# Designing a nanobody against ribosomal protein uL23

The target was uL23, a protein of the large ribosomal subunit, from Spirochaetota.

Target sequence: MRADQIIIEPVLSEKTNIAREGETKKYTFKVRMDSNKFQIKAAVKELFGVEVADCNVMIVKGKPKYSRGKGGSILGNTGDWKKAVVTLAKGASIQAIEGV

The site combined helical residues (Asp4, Glu46 to Phe48, Gln95 to Ile97), a strand (Ile8 to Pro10) and nearby loops, including the tail ending at Val100. All structures and outcomes here were computed: a predicted interface score judged each design, with no assay involved.

Starting nanobody: EVQLVESGGGLVQPGGSLRLSCAASGSVSSRSYMAWYRQAPGKGRELVAGIFPGGITKYADSVKGRFTISRDNAKNTLYLQMNSLRPEDTAVYYCAFAPSPSLPSLADYYWGQGTLVTVSS

Numbering is sequential along each chain, not an antibody scheme. Every substitution was in the nanobody, and each design was compared with the parent, meaning the best design up to that point.

At the start, CDR1 hydrogen-bonded to the backbone of target Glu46 through Arg31. CDR2 lay across the target's strand and helices, while Pro101 in CDR3 rested on target Phe48 and made backbone hydrogen bonds with target Gln95 and Ala96.

## CDR2 and the target's helices

Design 1 combined proline 53 to phenylalanine, glycine 54 to lysine and lysine 58 to methionine, all in CDR2. It was a better predicted binder and became the parent. Lys54 reached much further than glycine, packing against target Asp4 and Leu47 and forming a salt bridge with target Glu46. Met58 gave up lysine's backbone hydrogen bonds but fitted against target Pro10, Leu12, Ala96 and Ile97, a nonpolar patch suited to methionine. Phe53 only grazed the surface, and no single substitution could be credited.

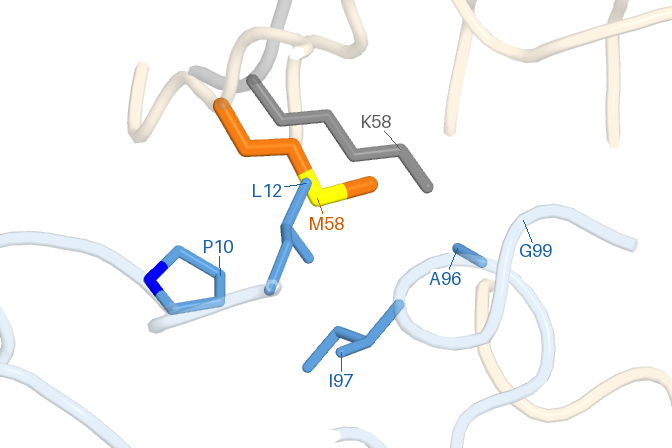
Lysine 58 to methionine near target Pro10, Leu12, Ala96 and Ile97, with the old side chain gray, the new one orange and target residues blue. Only one of the repeated predictions is pictured each time, with dashes for its possible hydrogen bonds; some don't hold up in repeat predictions, and the text doesn't count them.

## CDR3 and the neighboring loops

Design 2 changed leucine 106 to proline in CDR3, and predicted affinity fell. Leucine had rested against target Gln95 and Val100, whereas the variant could not be placed reliably. Proline restricts the backbone, which may have disturbed the loop in this parent.

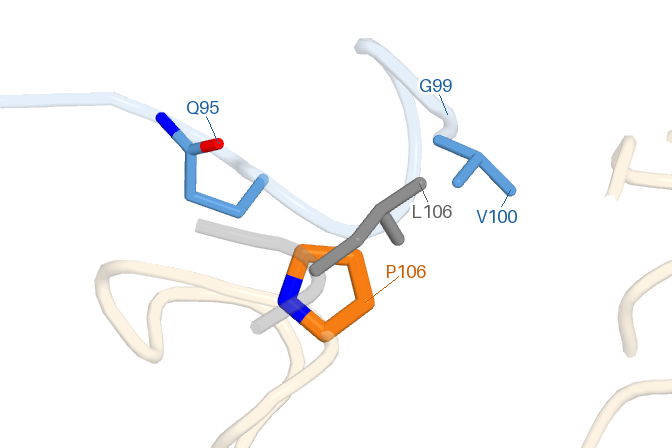
Leucine 106 to proline beside target Gln95, Gly99 and Val100.

Design 3 touched all three CDRs, with tyrosine 33 to threonine, isoleucine 56 to glycine and serine 105 to asparagine. It was a much poorer predicted binder, with no dependable binding mode. Tyr33 had covered target Ala96, and Ile56 had met target Asp4, Ile7 and Leu47, so shrinking both plausibly removed useful packing.

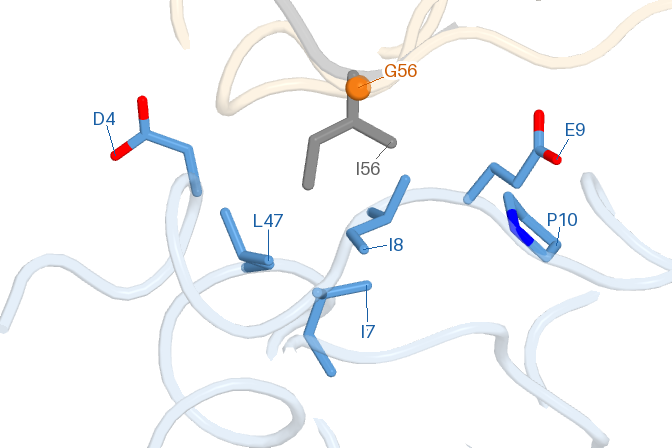
Isoleucine 56 to glycine, overlaid on the parent's pose, near target Asp4, Ile7 and Leu47.

In design 4, serine 100 to threonine in CDR3 left predicted affinity essentially unchanged. Both residues just brushed target Phe48, so the extra methyl group apparently found little to do.

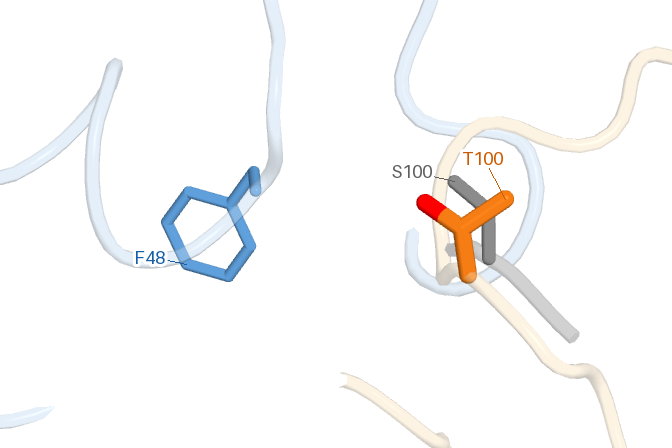
Serine 100 to threonine beside target Phe48.

Design 5, serine 102 to glutamate in CDR3, was predicted to destabilize the complex severely, and its placement was uncertain. Serine had sat lightly among target Phe48, Val50, Ser93, Ile94 and Gln95. A longer, charged side chain may have lacked both room and a positive partner there.

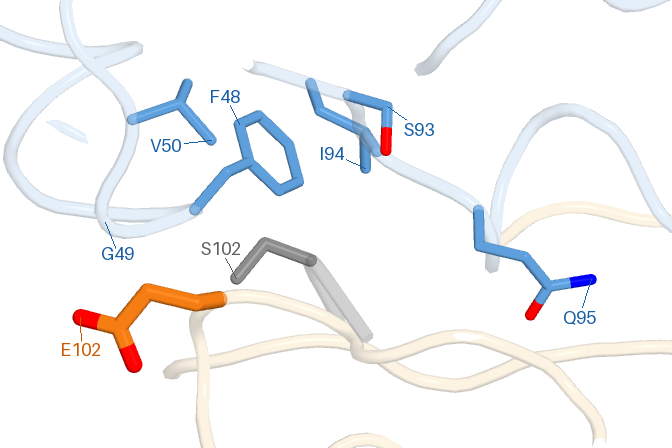
Serine 102 to glutamate, overlaid on the parent's pose, among target Phe48, Val50 and Ser93 to Gln95.

Design 6 carried arginine 31 to valine, phenylalanine 52 to leucine and leucine 106 to phenylalanine, one in each CDR. It was inferior by the score. Valine could not keep arginine's hydrogen bond to target Glu46, and Leu52 held target Phe48 but lost Ala96. Phe106 added target Gly99, and framework Tyr37 and Arg45 made new contacts, but these gains seemingly did not cover the losses.

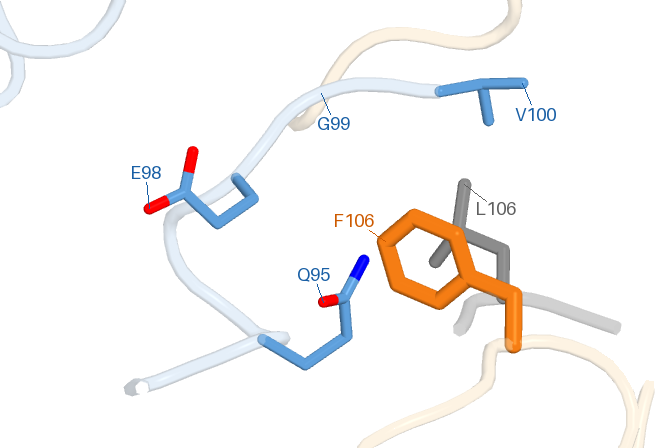
Leucine 106 to phenylalanine near target Gln95, Gly99 and Val100.

With serine 102 to leucine in design 7, predicted affinity fell steeply and the docking was unreliable. Since an uncharged replacement fared badly too, crowding between target Phe48 and Ile94 looked a likelier cause than charge alone.

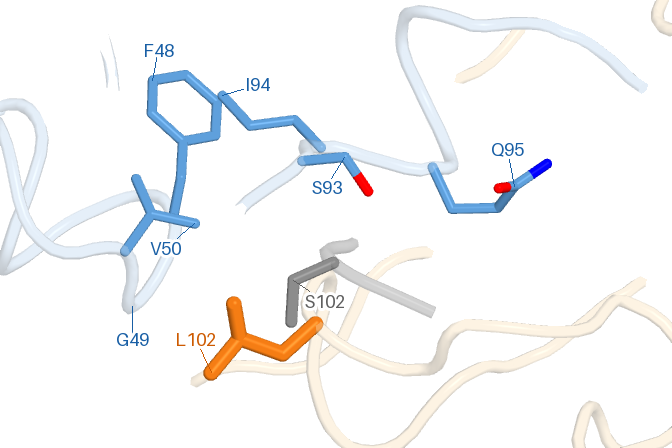
Serine 102 to leucine among target Phe48, Val50 and Ser93 to Gln95.

## The surface around target Glu46 and Phe48

Design 8 made three substitutions: arginine 31 to serine, lysine 54 to leucine and leucine 106 to proline. It was far inferior by the score and had no trustworthy pose. It removed both basic side chains that had engaged target Glu46, but the proline had already hurt on its own, so the blame could not be divided.

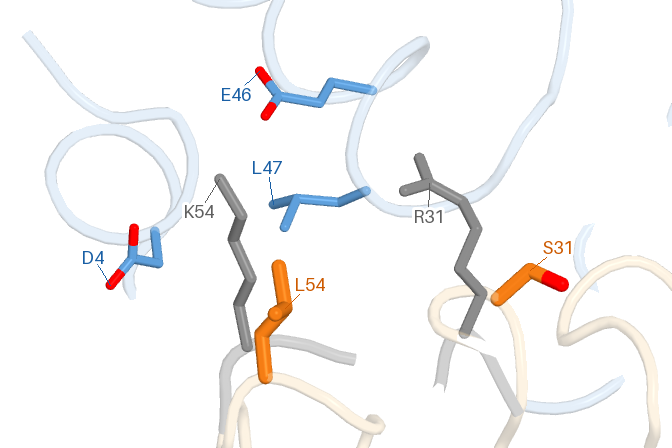
Lysine 54 to leucine and arginine 31 to serine, overlaid on the parent's pose, near target Asp4, Glu46 and Leu47.

Design 9 joined phenylalanine 53 to leucine in CDR2 with serine 100 to arginine and leucine 103 to glycine in CDR3. The result was a poorer predicted binder. Leu53 packed against target Leu47, but Arg100 found no lasting partner and Gly103 only skimmed target Ser93 and Gln95. The hydrogen bond from Arg31 to target Glu46 also disappeared, which may have contributed.

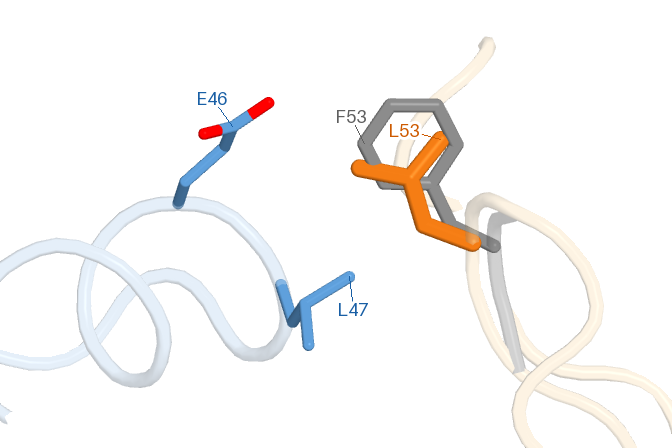
Phenylalanine 53 to leucine beside target Glu46 and Leu47.

Phenylalanine 52 to isoleucine, alone in design 10, was predicted to destabilize the complex greatly. The CDR2 ring had spanned target Phe48 and Ala96, and without it no convincing arrangement emerged. A flat aromatic face probably suited this spot better than a branched aliphatic group, consistent with the contact that leucine lost earlier.

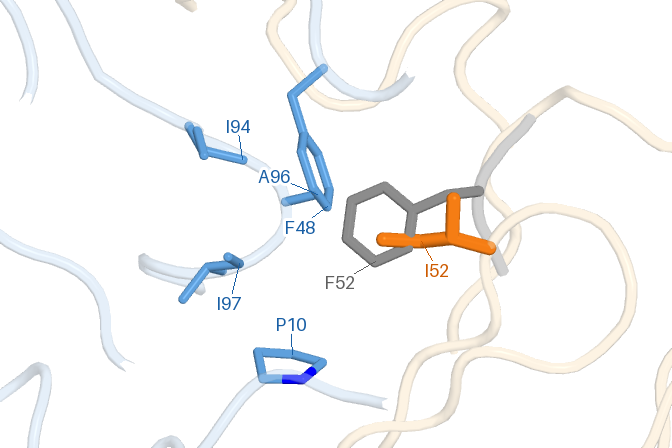
Phenylalanine 52 to isoleucine near target Phe48, Ala96 and Ile97.

Design 11 brought together isoleucine 56 to leucine and threonine 57 to valine in CDR2, and proline 101 to leucine in CDR3. Predicted affinity fell sharply, and the pose was uncertain. The first two changes were chemically mild. Pro101 was the natural suspect, because its rigid ring had met target Phe48 and may have positioned the backbone hydrogen bonds, but it was never changed alone.

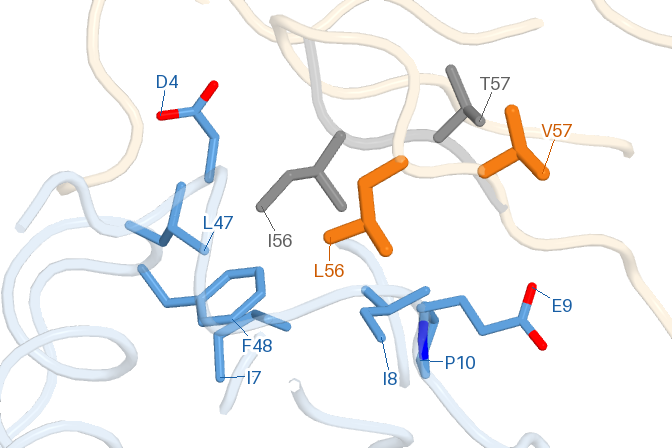
Isoleucine 56 to leucine and threonine 57 to valine near target Asp4, Ile7 to Pro10 and Leu47.

## The patch around target Ala96

Design 12 tried tyrosine 33 to isoleucine, serine 102 to arginine and tyrosine 109 to isoleucine. This was a far poorer predicted binder that could not be docked with confidence. Both tyrosines had engaged target Ala96, Tyr33 by packing and Tyr109 by hydrogen-bonding to its backbone. Arginine also put bulk at position 102, so several causes were plausible.

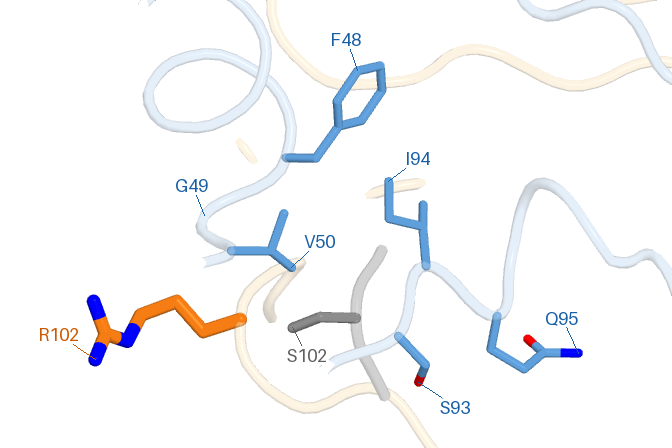
Serine 102 to arginine, overlaid on the parent's pose, among target Phe48, Val50 and Ser93 to Gln95.

In design 13, phenylalanine 52 to tryptophan, methionine 58 to tryptophan and proline 104 to histidine together proved far inferior by the score. No reliable pose remained. Phe52 and Met58 had both fitted against target Ala96, and two indole rings may have overfilled that space. Pro104 had only grazed the target but could have shaped CDR3.

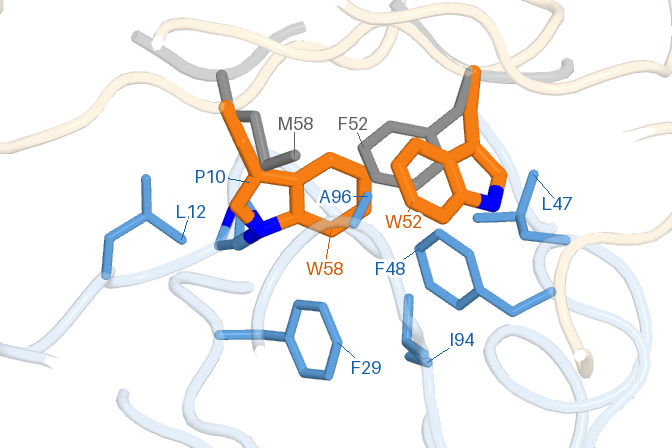
Methionine 58 to tryptophan and phenylalanine 52 to tryptophan near target Pro10, Leu12, Phe48 and Ala96.

Design 14 contained methionine 58 to asparagine, proline 104 to leucine and leucine 106 to phenylalanine. These were predicted to destabilize the complex badly, leaving its geometry in doubt. A short polar amide seemed a poor match for target Pro10, Leu12 and Ile97, though the two CDR3 changes could also have been responsible.

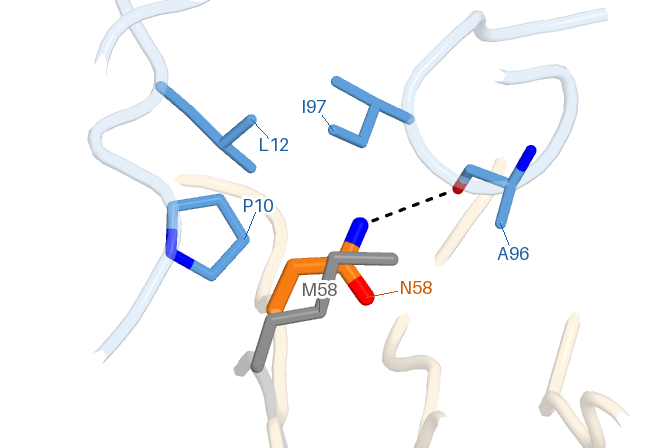
Methionine 58 to asparagine near target Pro10, Leu12, Ala96 and Ile97.

## The interface edges and the target's tail

Design 15, leucine 106 to serine, was about level with the parent by the score. Packing against target Gln95 and Val100 dwindled to a light touch. Leucine's bulk therefore seemed dispensable, suggesting that proline's earlier cost had more to do with the backbone.

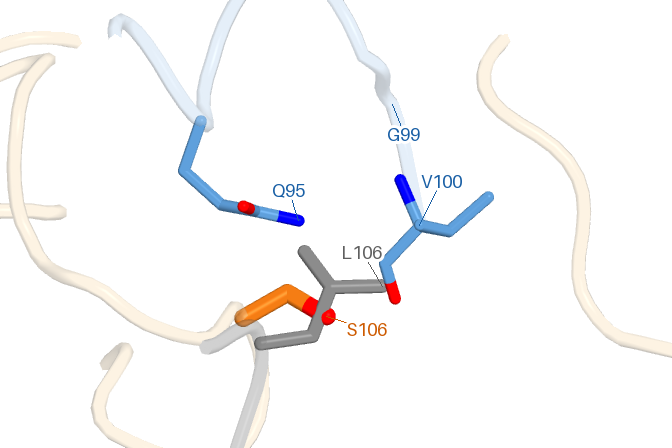
Leucine 106 to serine beside target Gln95, Gly99 and Val100.

Design 16 changed threonine 57 to leucine in CDR2. Predicted affinity rose, and this design became the parent. Both side chains hardly reached target Glu9 and Pro10, while Ile56 lost its packing on target Ile7 and Tyr109 lost its hydrogen bond. The contacts did not explain the gain.

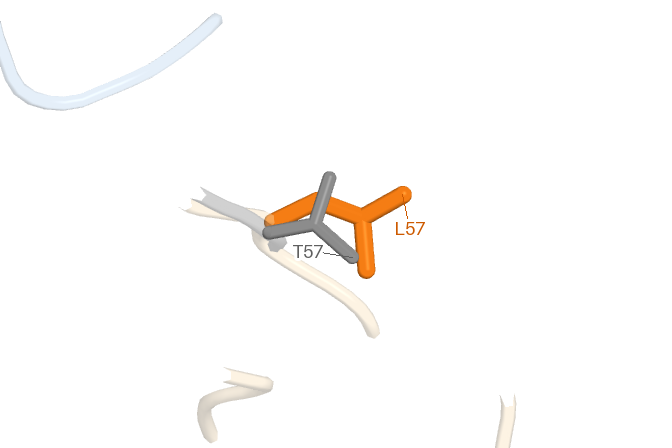
Threonine 57 to leucine, with no target residue close enough to be drawn.

Design 17 applied leucine 106 to proline to this new parent and was a much poorer predicted binder. Leucine's packing against target Val100 gave way to a glancing contact with target Gln95, although Pro104 and Tyr109 gained hydrogen bonds. Given serine's neutral result, an altered loop shape was again a likelier cause than lost packing alone.

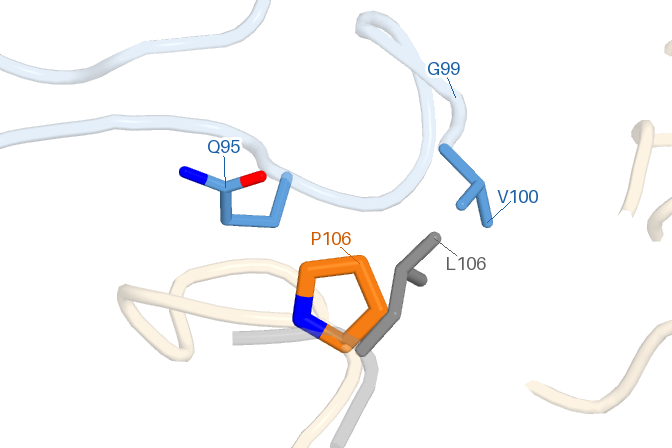
Leucine 106 to proline near target Gln95, Gly99 and Val100.

Design 18 combined serine 32 to glycine in CDR1 with leucine 106 to proline and tyrosine 109 to tryptophan in CDR3. It was superior by the score and took over as the parent. Trp109 packed against target Gln95, Ala96 and Val100, where tyrosine had made only faint contact. Pro106 now settled against target Gln95 and Val100, and framework Arg45 and Trp111 also closed around that valine.

Since proline alone had hurt this same parent, its companions changed the outcome. The larger ring at 109 was the more visible explanation, but Gly32, though without a steady contact, could have acted indirectly.

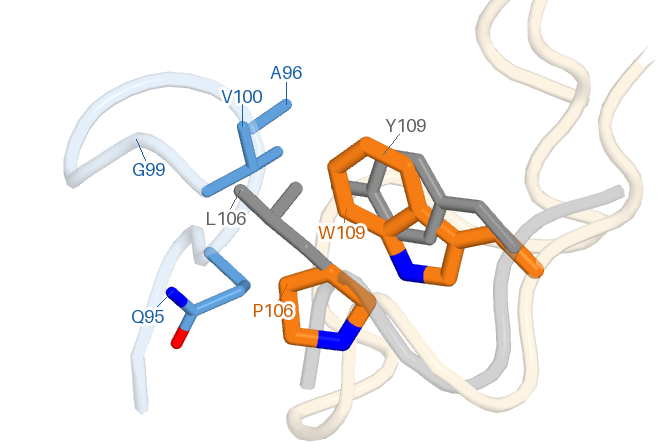
Tyrosine 109 to tryptophan and leucine 106 to proline near target Gln95, Ala96 and Val100.

Design 19 altered CDR3 with serine 102 to glycine, leucine 103 to arginine and proline 106 to arginine. Predicted affinity fell a long way, so the parent was kept. Gly102 touched fewer neighbors, and Arg103 merely brushed target Ser93 and Gln95. Arg106 hydrogen-bonded to the backbone of target Gly99 and Val100, but framework Tyr37 and Arg45 lost their packing on that valine, perhaps outweighing the new bonds.

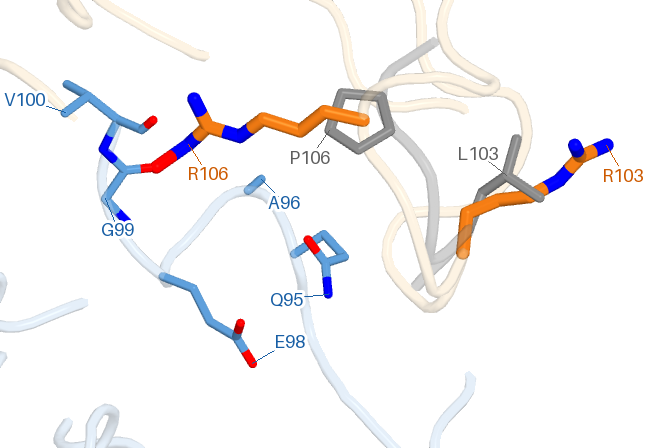
Proline 106 to arginine and leucine 103 to arginine near target Gln95, Gly99 and Val100.

## The whole interface

Design 18 was the best overall, a far better predicted binder than the start, with a confidently modelled interface. It carried the substitutions from designs 1, 16 and 18.

Final nanobody: EVQLVESGGGLVQPGGSLRLSCAASGSVSSRGYMAWYRQAPGKGRELVAGIFFKGILMYADSVKGRFTISRDNAKNTLYLQMNSLRPEDTAVYYCAFAPSPSLPSPADWYWGQGTLVTVSS

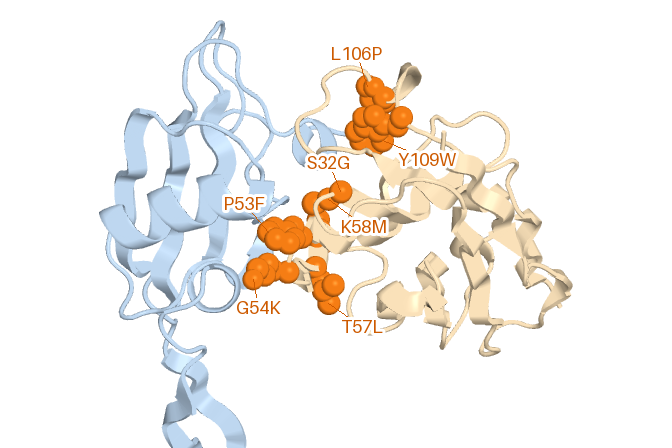
The final complex, with the target pale blue, the nanobody pale orange and side chains that differ from the start as orange spheres.

The predictions favored a largely nonpolar fit over target Phe48 and Ala96, supplied by Phe52, Tyr33 and Pro101, with backbone hydrogen bonds from Pro101. Flexible, nonpolar Met58 suited target Pro10, Leu12 and Ile97, while Phe53, Lys54 and Ile56 covered target Leu47. Basic residues lined the acidic edges: Arg31 bonded to the backbone of target Glu46, and framework Lys64 paired with target Glu9. Lys54 ended up packing without its earlier salt bridge.

They also favored enclosing target Val100 with Trp109, Pro106 and framework Tyr37, Arg45 and Trp111, along with leucine at 57 for reasons that stayed unclear. The clearest things to avoid were larger side chains in place of Ser102, isoleucine in place of Phe52, and proline at 106 without its accompanying substitutions.